This site on the bifunctional protein GlmU from Actinomycetota posed a mixed chemical problem: hydrophobic side chains on short strands needed covering, while the neighbouring loops offered backbone groups and an aspartate that needed polar partners. The binder was a nanobody, numbered here sequentially along its chain, as is the target. All structures were computer models, and the binding effects were predicted from them rather than measured.

Target sequence: MPHLSYVGDATIGEYSNIGAASVFVNYDGQDKHHTTIGSHCRTGSDNMFVAPVTVGDGAYTAAGSVITKDVPPGSLAVARGQQRNIEGWVARKRPGSAAAKAAEAASRQGESEG

Starting nanobody: QVQLVESGGGLVQAGGSLRLSCAASGRSISEFTMAWFRQAPGKEREFVAAVNRLVITLYADSVKGRFTISRDNAKNTVFLQMNSLKPEDTAVYYCAALSVSGRGSGLKPLGYWGQGTQVTVSS

The two are predicted to dock like this:
């Protein structure tokens, strides 16, 4: 039974931290590719690194990023969708629902503290 | 410890579809990036698809648009829907629960693998 941990073919520099549940993808069915993470890097949880890619020294990557391009030294790479909150949406689109009532109750609690 | 058991493989004609399942036990798949790999005779094991804990997906170029990975954390199961199958997709398909974390030389790779399921696509 295969026992290969899926680190892929990656080199990780000294003093770098790799966030939990990260994956290095380094084989495309034709060629094997290499990923380099520099020194003093901090990569976020749940990253997927698609070789070939170099993460420069001192670089950070945001949690949830799919890293497919080189990250310059000392930069922050963010490669995930942006969250958008549309406030008041439930009250406008689902008036009278249990969710709308729960949201209204939470807003009143915030007002009484504030 | 995580045990992974793949099912759903078999023989199918080119252009056909198969749905692979990977049932996990021991630990919740919510802790891992889940992935499918495949190995054809005489070739190295190659990446097929992955879905992380945030439900972000990644596909090998050779399967993009034809294969869909999904996870159901409540059922502790991962799926691979394979459409428009080609003879080149013939391989043993492996499910994996993966995590990598740690520092440089102290990197802690953690991977659990199933025994594989054979997919054969006839021309």
């Amino acid at each position: 039974m295969p026992h290969l941990s899926y680190v892929g073919d990656a080199t990780i520099g000294e003093y770098s931290n790799i966030g939990a549940a990260s994956v290095f993808v380094n084989y495309d069915g034709q060629d094997k590719h290499h990923t380099t993470i520099g020194s003093h890097c901090r990569t976020g949880s749940d990253n997927m690194f698609v070789a070939p890619v170099t993460v420069g020294d001192g670089a950070y990557t945001a949690a949830g990023s799919v890293i497919t391009k080189d990250v310059p030294p000392g930069s922050l790479a963010v490669a995930r969708g942006q969250q958008r909150n549309i406030e008041g949406w439930v009250a406008r689109k689902r008036p009278g629902s249990a969710a709308a009532k729960a949201a209204e109750a939470a807003s009143r609690q915030g007002e009484s503290e504030g | 410890q995580v045990q992974l058991v793949e099912s759903g493989g078999g023989l199918v004609q080119a252009g056909g579809s198969l749905r692979l399942s990977c049932a996990a036990s021991g630990r919740s798949i919510s802790e891992f990036t889940m992935a499918w790999f495949r190995q054809a005779p005489g070739k190295e094991r190659e990446f097929v698809a992955a879905v992380n804990r945030l439900v972000i997906t990644l596909y090998a170029d050779s399967v993009k648009g034809r294969f869909t990975i999904s996870r159901d954390n409540a059922k502790n199961t991962v799926f691979l829907q394979m459409n428009s199958l080609k003879p080149e997709d013939t391989a043993v398909y492996y499910c994996a629960a993966l995590s990598v974390s740690g520092r440089g030389s102290g990197l802690k790779p953690l991977g659990y693998w199933g025994q594989g399921t054979q997919v054969t696509v006839s021309s």

Each mutant was compared with the parent sequence, meaning the best design at that point. Every swap was in the nanobody.

## Mutant 1: position 104

Predicted affinity after swapping Gly104 to Phe in CDR3 was about unchanged. Glycine had made a backbone hydrogen bond with target Ser16. Phenylalanine kept it and also lay against target Ile12, Gly13 and Glu14. There was evidently room for a ring, but the extra contact brought no clear benefit, and the swap was not kept.

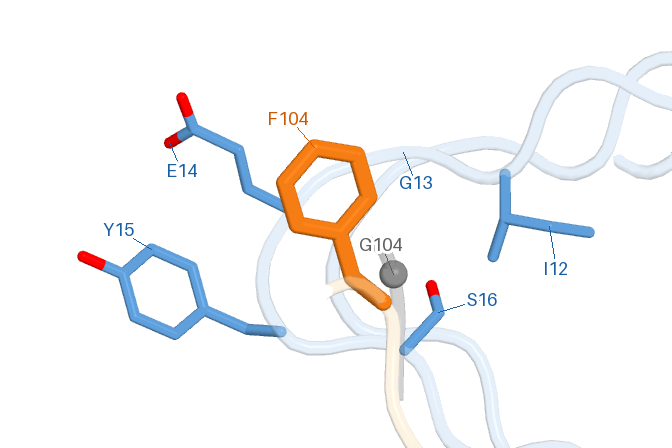
Gly104 to Phe near target Ile12, Gly13, Glu14 and Ser16, with the old side chain gray, the new one orange and target residues blue. These views use one predicted model apiece and draw its polar contacts as dashes; the description keeps to bonds found in a majority of the models.

## Mutant 2: position 58

Leu58 to Phe, in CDR2, sent predicted binding downward. Leucine had rested on a hydrophobic patch formed by target Val25, Met48 and Val50. The mutant could not be placed reliably, so its contacts were unknown, but a rigid ring may have fitted that patch less well than a branched aliphatic chain.

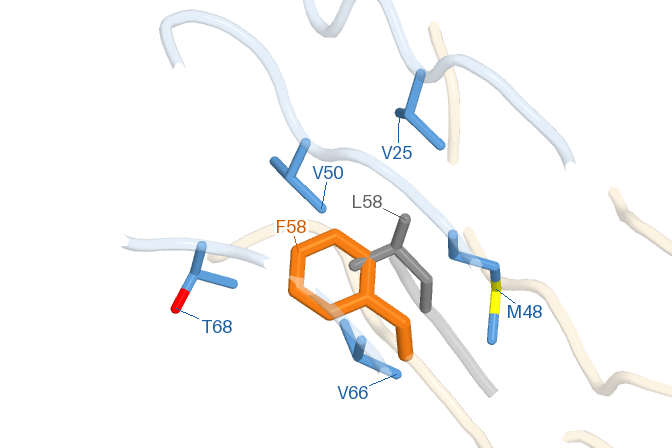
Leu58 to Phe beside target Val25, Met48 and Val50.

## Mutant 3: position 102

Next came Gly102 to Arg in CDR3, which lowered modelled affinity relative to the parent sequence. Glycine had paired its backbone with that of target Ile18. Arginine could in principle do the same, and with no dependable model of the complex, the loss went unexplained.

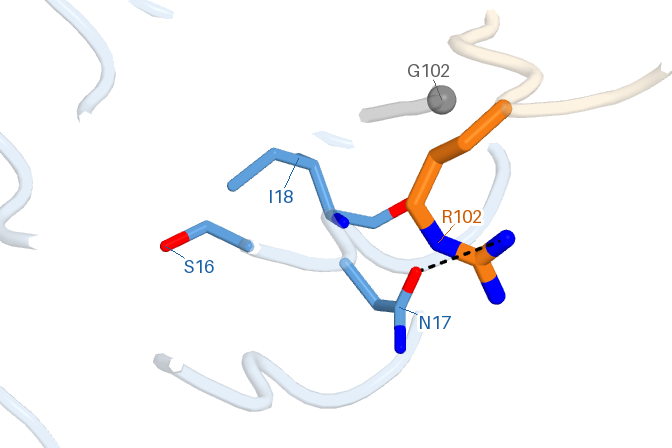
Gly102 to Arg near target Ser16, Asn17 and Ile18.

## Mutant 4: positions 33, 52 and 53

As a result of Thr33 to Arg in CDR1, with Asn52 to Ile and Arg53 to Val in CDR2, expected affinity decreased. Thr33 had hydrogen-bonded to the backbone of target Ala21, Asn52 to that of target Asp46, and Arg53 had formed a salt bridge with the same aspartate. The new binding mode was uncertain. Isoleucine and valine side chains cannot supply those polar bonds, a plausible cost, though no swap was isolated.

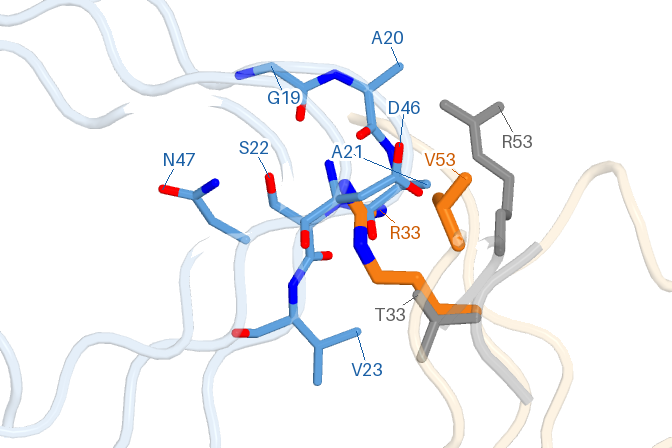
Thr33 to Arg and Arg53 to Val, overlaid on the parent's pose, near target Ala21, Val23 and Asp46.

## Mutant 5: positions 102 and 103

With Gly102 to Tyr and Arg103 to Lys in place, the target was predicted to be engaged less well. The original pair had bonded to the backbone of target Ile18 and leaned on target Asn17, respectively. Lysine preserved the charge, making the bulky tyrosine a suspect, but the model was too uncertain to tell.

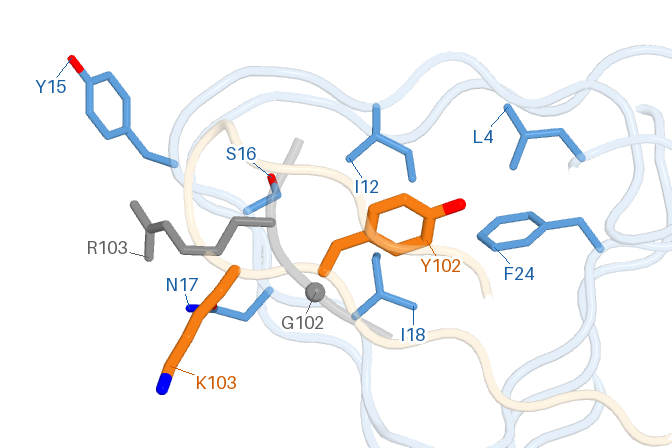
Gly102 to Tyr and Arg103 to Lys near target Ser16, Asn17 and Ile18.

## Mutant 6: positions 100 and 104

Computed affinity after Val100 to Gln and Gly104 to Ile was reduced. Val100 had nestled among target Val7, Ser22 and Phe24, pairing backbones with Ser22, while Gly104 bonded to target Ser16. No trustworthy arrangement emerged. A polar amide probably suited valine's largely greasy surroundings poorly, although the isoleucine may also have contributed.

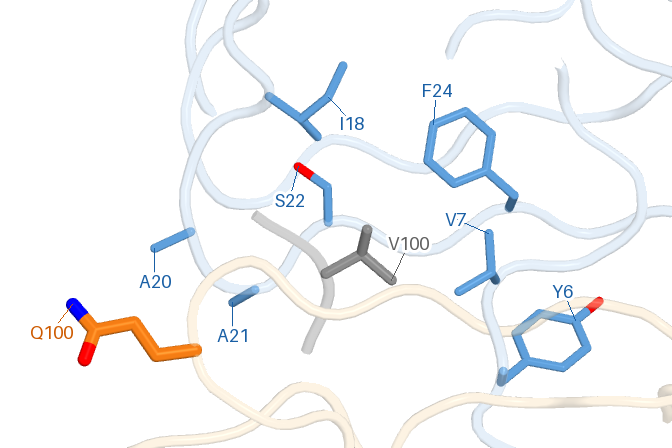
Val100 to Gln, overlaid on the parent's pose, near target Val7, Ser22 and Phe24.

## Mutant 7: position 98

For Leu98 to Val in CDR3, the predicted direction of binding was downward. Leucine had touched both Tyr6 and Val23 on the target's strands. Valine's placement was unresolved, but being one carbon shorter, it may have lacked the reach to cover them.

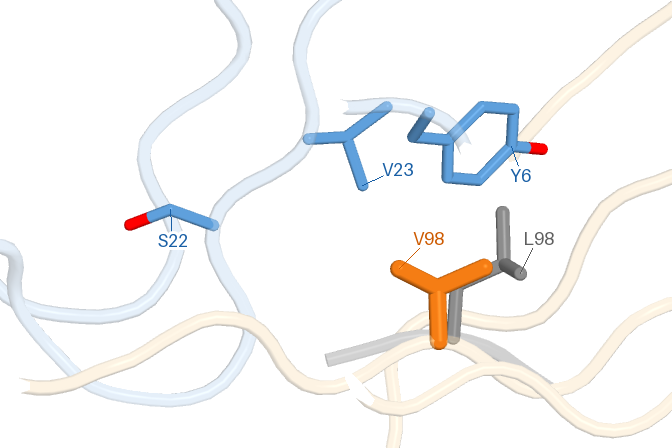
Leu98 to Val beside target Tyr6 and Val23.

## Mutant 8: positions 98 and 104

Leu98 to Val was then combined with Gly104 to Leu, and modelled affinity was lowered. Neither the contacts with target Tyr6 and Val23 nor the bond to target Ser16 could be confirmed. Valine alone had already been unfavourable, and added hydrophobic bulk at 104 did not rescue it.

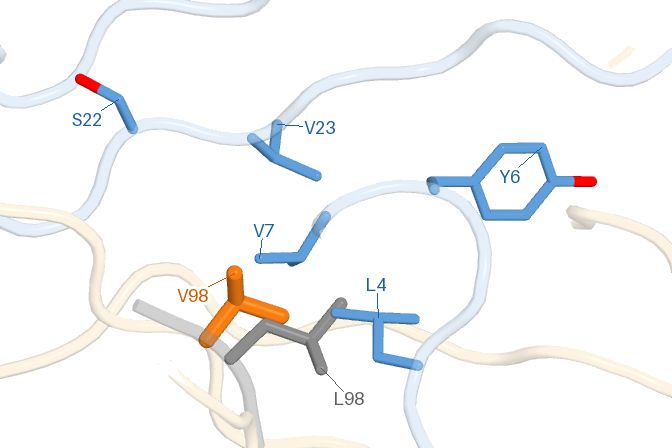
Leu98 to Val near target Tyr6, Val7 and Val23.

## Mutant 9: positions 98, 109 and 111

Following Leu98 to Gly, Pro109 to Gly and Gly111 to Ala, all in CDR3, expected affinity decreased. Leu98 had covered target Tyr6 and Val23, Pro109 had met target Val7, and Gly111 had no stable partner. The complex was poorly defined. Two new glycines would remove hydrophobic surface and loosen the loop, either of which could have hurt.

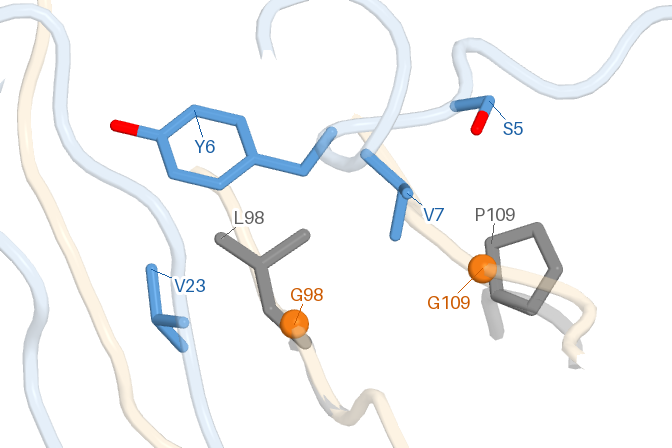
Leu98 to Gly and Pro109 to Gly near target Tyr6, Val7 and Val23.

## Mutant 10: positions 58, 109 and 111

With Leu58 to Val, Pro109 to Ile and Gly111 to Ser, the target was engaged about as well as before in the prediction. Val58 retained target Met48, gave up Val25 and Val50, and picked up Val66. Ile109 met target Leu4 in place of Val7, and Ser111 also reached Leu4. Elsewhere, binder Leu54 lost target Asp46 and binder Leu107 lost target Ile18. Gains and losses may have cancelled, and the parent sequence stayed.

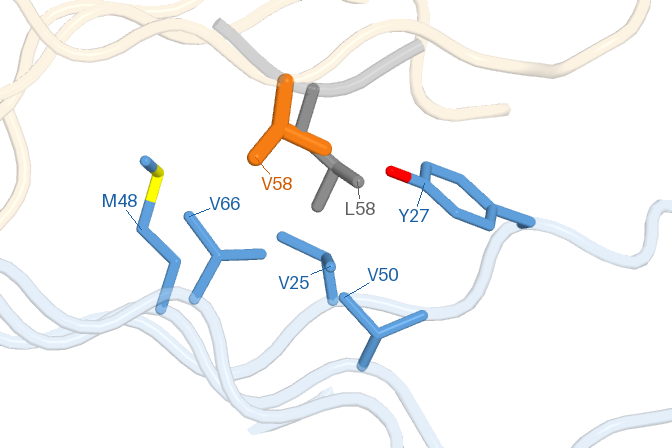
Leu58 to Val among target Val25, Met48, Val50 and Val66.

## Mutant 11: positions 98, 100 and 102

Predicted affinity after Leu98 to Glu, Val100 to Tyr and Gly102 to Val was reduced. These positions had held target Tyr6 and Val23, Val7 and Phe24, and the Ile18 backbone, respectively. Without a credible model the causes could not be separated, but a carboxylate on a hydrophobic surface and a large ring in valine's space were both plausible liabilities.

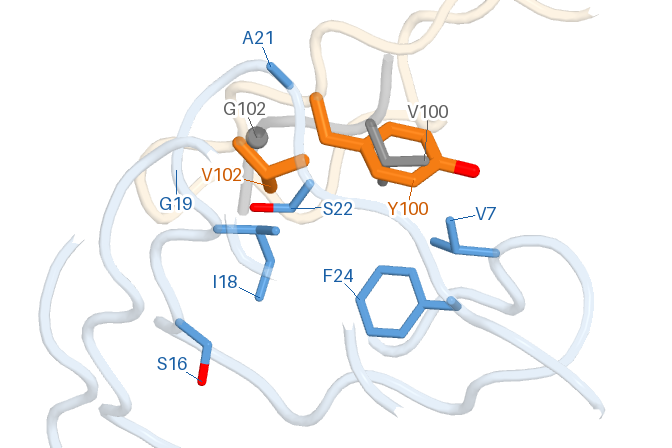
Val100 to Tyr and Gly102 to Val near target Val7, Ile18, Ser22 and Phe24.

## Mutant 12: positions 102 and 110

Gly102 to Leu with Leu110 to Ile moved computed binding downward. Gly102 had bonded to target Ile18, whereas Leu110 had no lasting target contact. That pointed tentatively to position 102, although the mutant's geometry was unclear and an effect of isoleucine on the loop's shape remained possible.

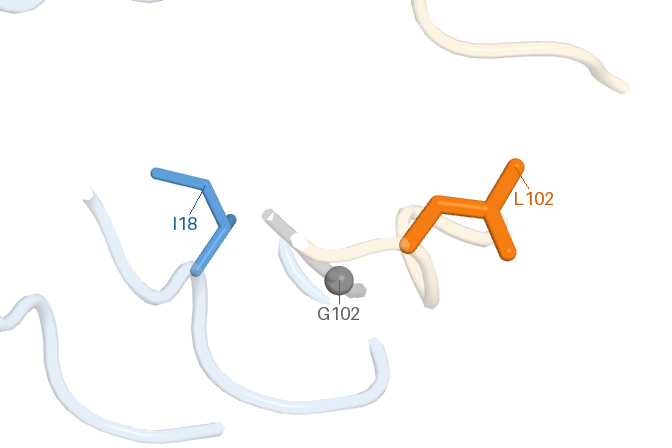
Gly102 to Leu beside target Ile18.

## Mutant 13: positions 58, 101 and 102

Taken together, Leu58 to Phe, Ser101 to Ala and Gly102 to Pro lowered modelled affinity. Ser101 had sat against target Ala20, and the mutant's contacts could not be established. Phe58 had already fared poorly on the target's Met48 patch. Proline also lacks a backbone NH, which might have disrupted the pairing with target Ile18.

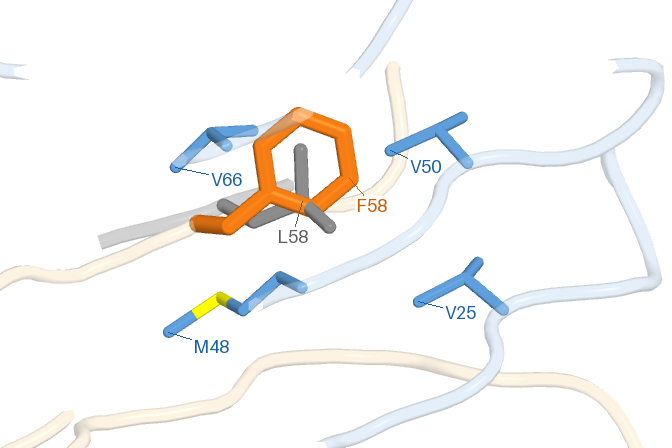
Leu58 to Phe near target Val25, Met48, Val50 and Val66.

## Mutant 14: position 58

As a result of Leu58 to Trp, expected affinity decreased. Leucine's fit against target Val25, Met48 and Val50 gave way to an unreliable model. Both aromatics had now been unfavourable alone, while valine was tolerated in a combination, suggesting limited room on this patch.

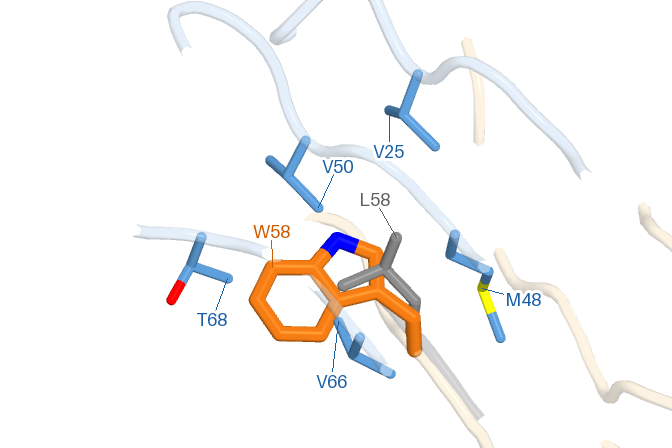
Leu58 to Trp beside target Val25, Met48 and Val50.

## Mutant 15: position 109

With Pro109 to Arg in place, the target was predicted to be engaged better than by the parent sequence. Proline had touched target Val7, yet arginine found no consistent partner, so the contacts did not explain the gain. Releasing proline's backbone constraint was a possibility, though the combinations with glycine or isoleucine there had not helped. This mutant became the parent sequence.

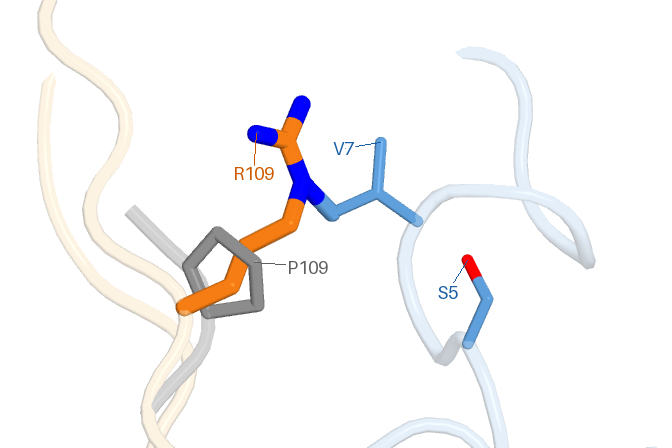
Pro109 to Arg near target Ser5 and Val7.

## Mutant 16: positions 33, 52 and 102

Computed affinity after Thr33 to Lys, Asn52 to Asp and Gly102 to Phe was sharply reduced. The old residues had bonded to the backbones of target Ala21, Asp46 and Ile18, respectively, and the new ones could not be located with confidence. Asp52 would lose asparagine's side-chain donor and put a negative charge beside target Asp46. Bulk at 33 or 102 may have added to the cost.

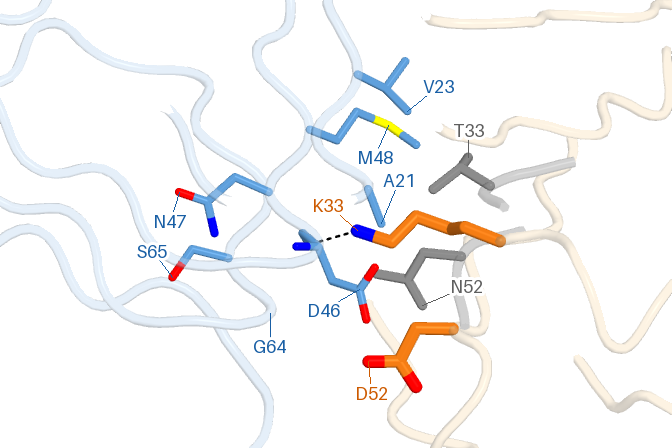
Thr33 to Lys and Asn52 to Asp near target Ala21, Val23, Asp46 and Met48.

## Mutant 17: positions 101 and 102

For Ser101 to Thr with Gly102 to Lys, the predicted direction of binding was upward. Threonine stayed against target Ala20. Lysine preserved the backbone bond with target Ile18, lay along target Ile12 and Ile18, and added a hydrogen bond to the backbone of target Ser16. Elsewhere, binder Gly104 gained a bond to target Asn17 as binder Arg103 lost touch with it, and binder Ala60 replaced Glu44 and Glu46 against target Tyr27.

Lysine's slender chain can cover hydrophobic surface while delivering an amine to a backbone carbonyl. That might distinguish it from the rings, branched chains and broader-tipped arginine tried earlier, but Thr101 arrived with it, so the credit belonged to the pair. Both were carried forward.

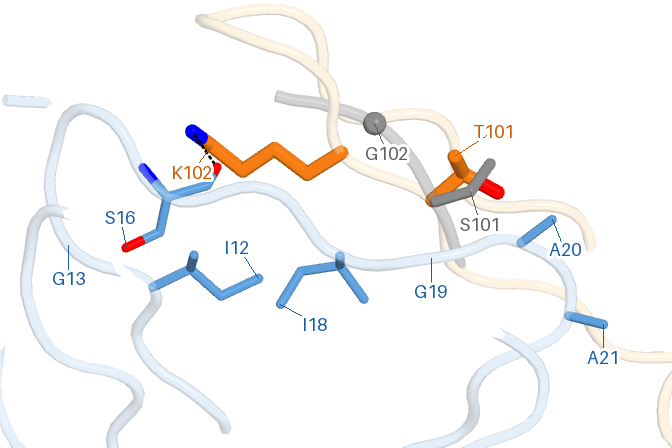
Gly102 to Lys and Ser101 to Thr near target Ile12, Ser16, Ile18 and Ala20.

## Mutant 18: positions 33, 101 and 102

Next were Thr33 to Ser, Thr101 to Ala and Lys102 to Thr, which lowered modelled affinity greatly. No convincing complex formed, and all three side chains had shrunk. Threonine at 102 probably could not span target Ile12 and Ser16 as lysine had, while the other swaps removed groups that may have supported contact with target Val23 and Ala20.

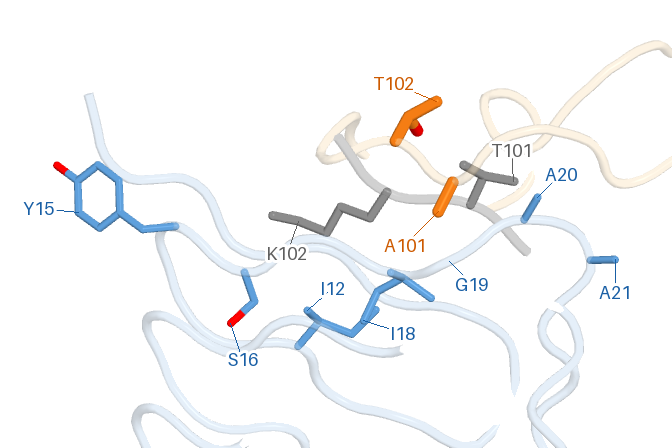
Lys102 to Thr and Thr101 to Ala near target Ile12, Ser16, Ile18 and Ala20.

## Mutant 19: positions 108, 110 and 111

As a result of Lys108 to Arg, Leu110 to Glu and Gly111 to Arg in CDR3, expected affinity increased. None of the old residues had held the target steadily, and of the new ones only Arg111 grazed it, at Gly8. Elsewhere, binder Phe47 gained a backbone bond with target Tyr27 as binder Ala60 lost contact with it, and binder Val100 and Leu107 took over from Leu98 against target Val7. The benefit may therefore have come indirectly, through how the nanobody settled. All three swaps were kept.

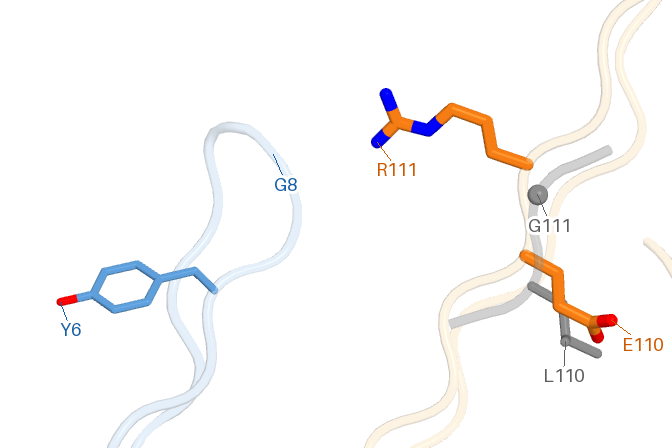
Gly111 to Arg and Leu110 to Glu near target Tyr6 and Gly8.

## What the predictions favoured

Mutant 19 was the best design overall, carrying Thr101, Lys102, Arg108, Arg109, Glu110 and Arg111. It was predicted to bind far better than the starting nanobody, with moderate confidence in the modelled interface.

Final nanobody: QVQLVESGGGLVQAGGSLRLSCAASGRSISEFTMAWFRQAPGKEREFVAAVNRLVITLYADSVKGRFTISRDNAKNTVFLQMNSLKPEDTAVYYCAALSVTKRGSGLRRERYWGQGTQVTVSS

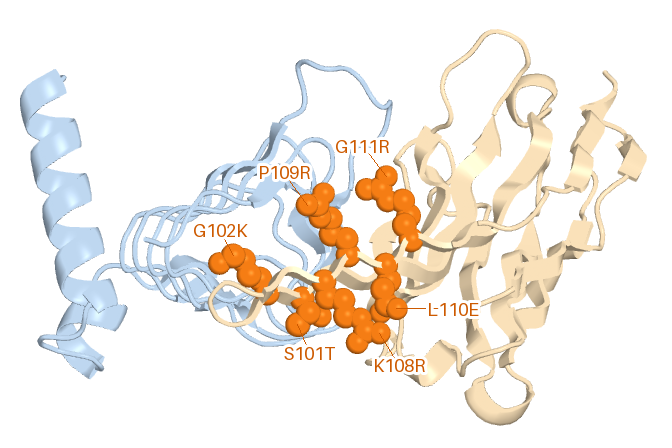
The final complex, with the target pale blue, the nanobody pale orange and side chains that differ from the start as orange spheres.

On the target's strands, the predictions favoured medium-sized aliphatic side chains: binder Leu58 on Val25, Met48 and Val50, binder Leu98 on Val23, and binder Val100 on Val7 and Phe24. Framework Phe47 added cover for target Val25 and Tyr27. At the target's loops they favoured retaining binder Thr33 and Ser99 as donors to Ala21, and binder Asn52 and Arg53 as partners for Asp46.

CDR3 did best with its backbone bonds to target Ser22 and Ile18 intact, and with Thr101 beside a lysine at 102 that reached target Ser16. Charged residues suited positions 108 to 111, seemingly for indirect reasons, although Arg109 did touch target Val7 in the final model.

The clearest things to avoid were aromatics at 58, shortening Leu98, and arginine at 102. With less certainty, since they came in combinations, the predictions also disfavoured polar or bulky replacements for Val100, rings or branched chains at 102, and disturbing the polar group at 33, 52 and 53.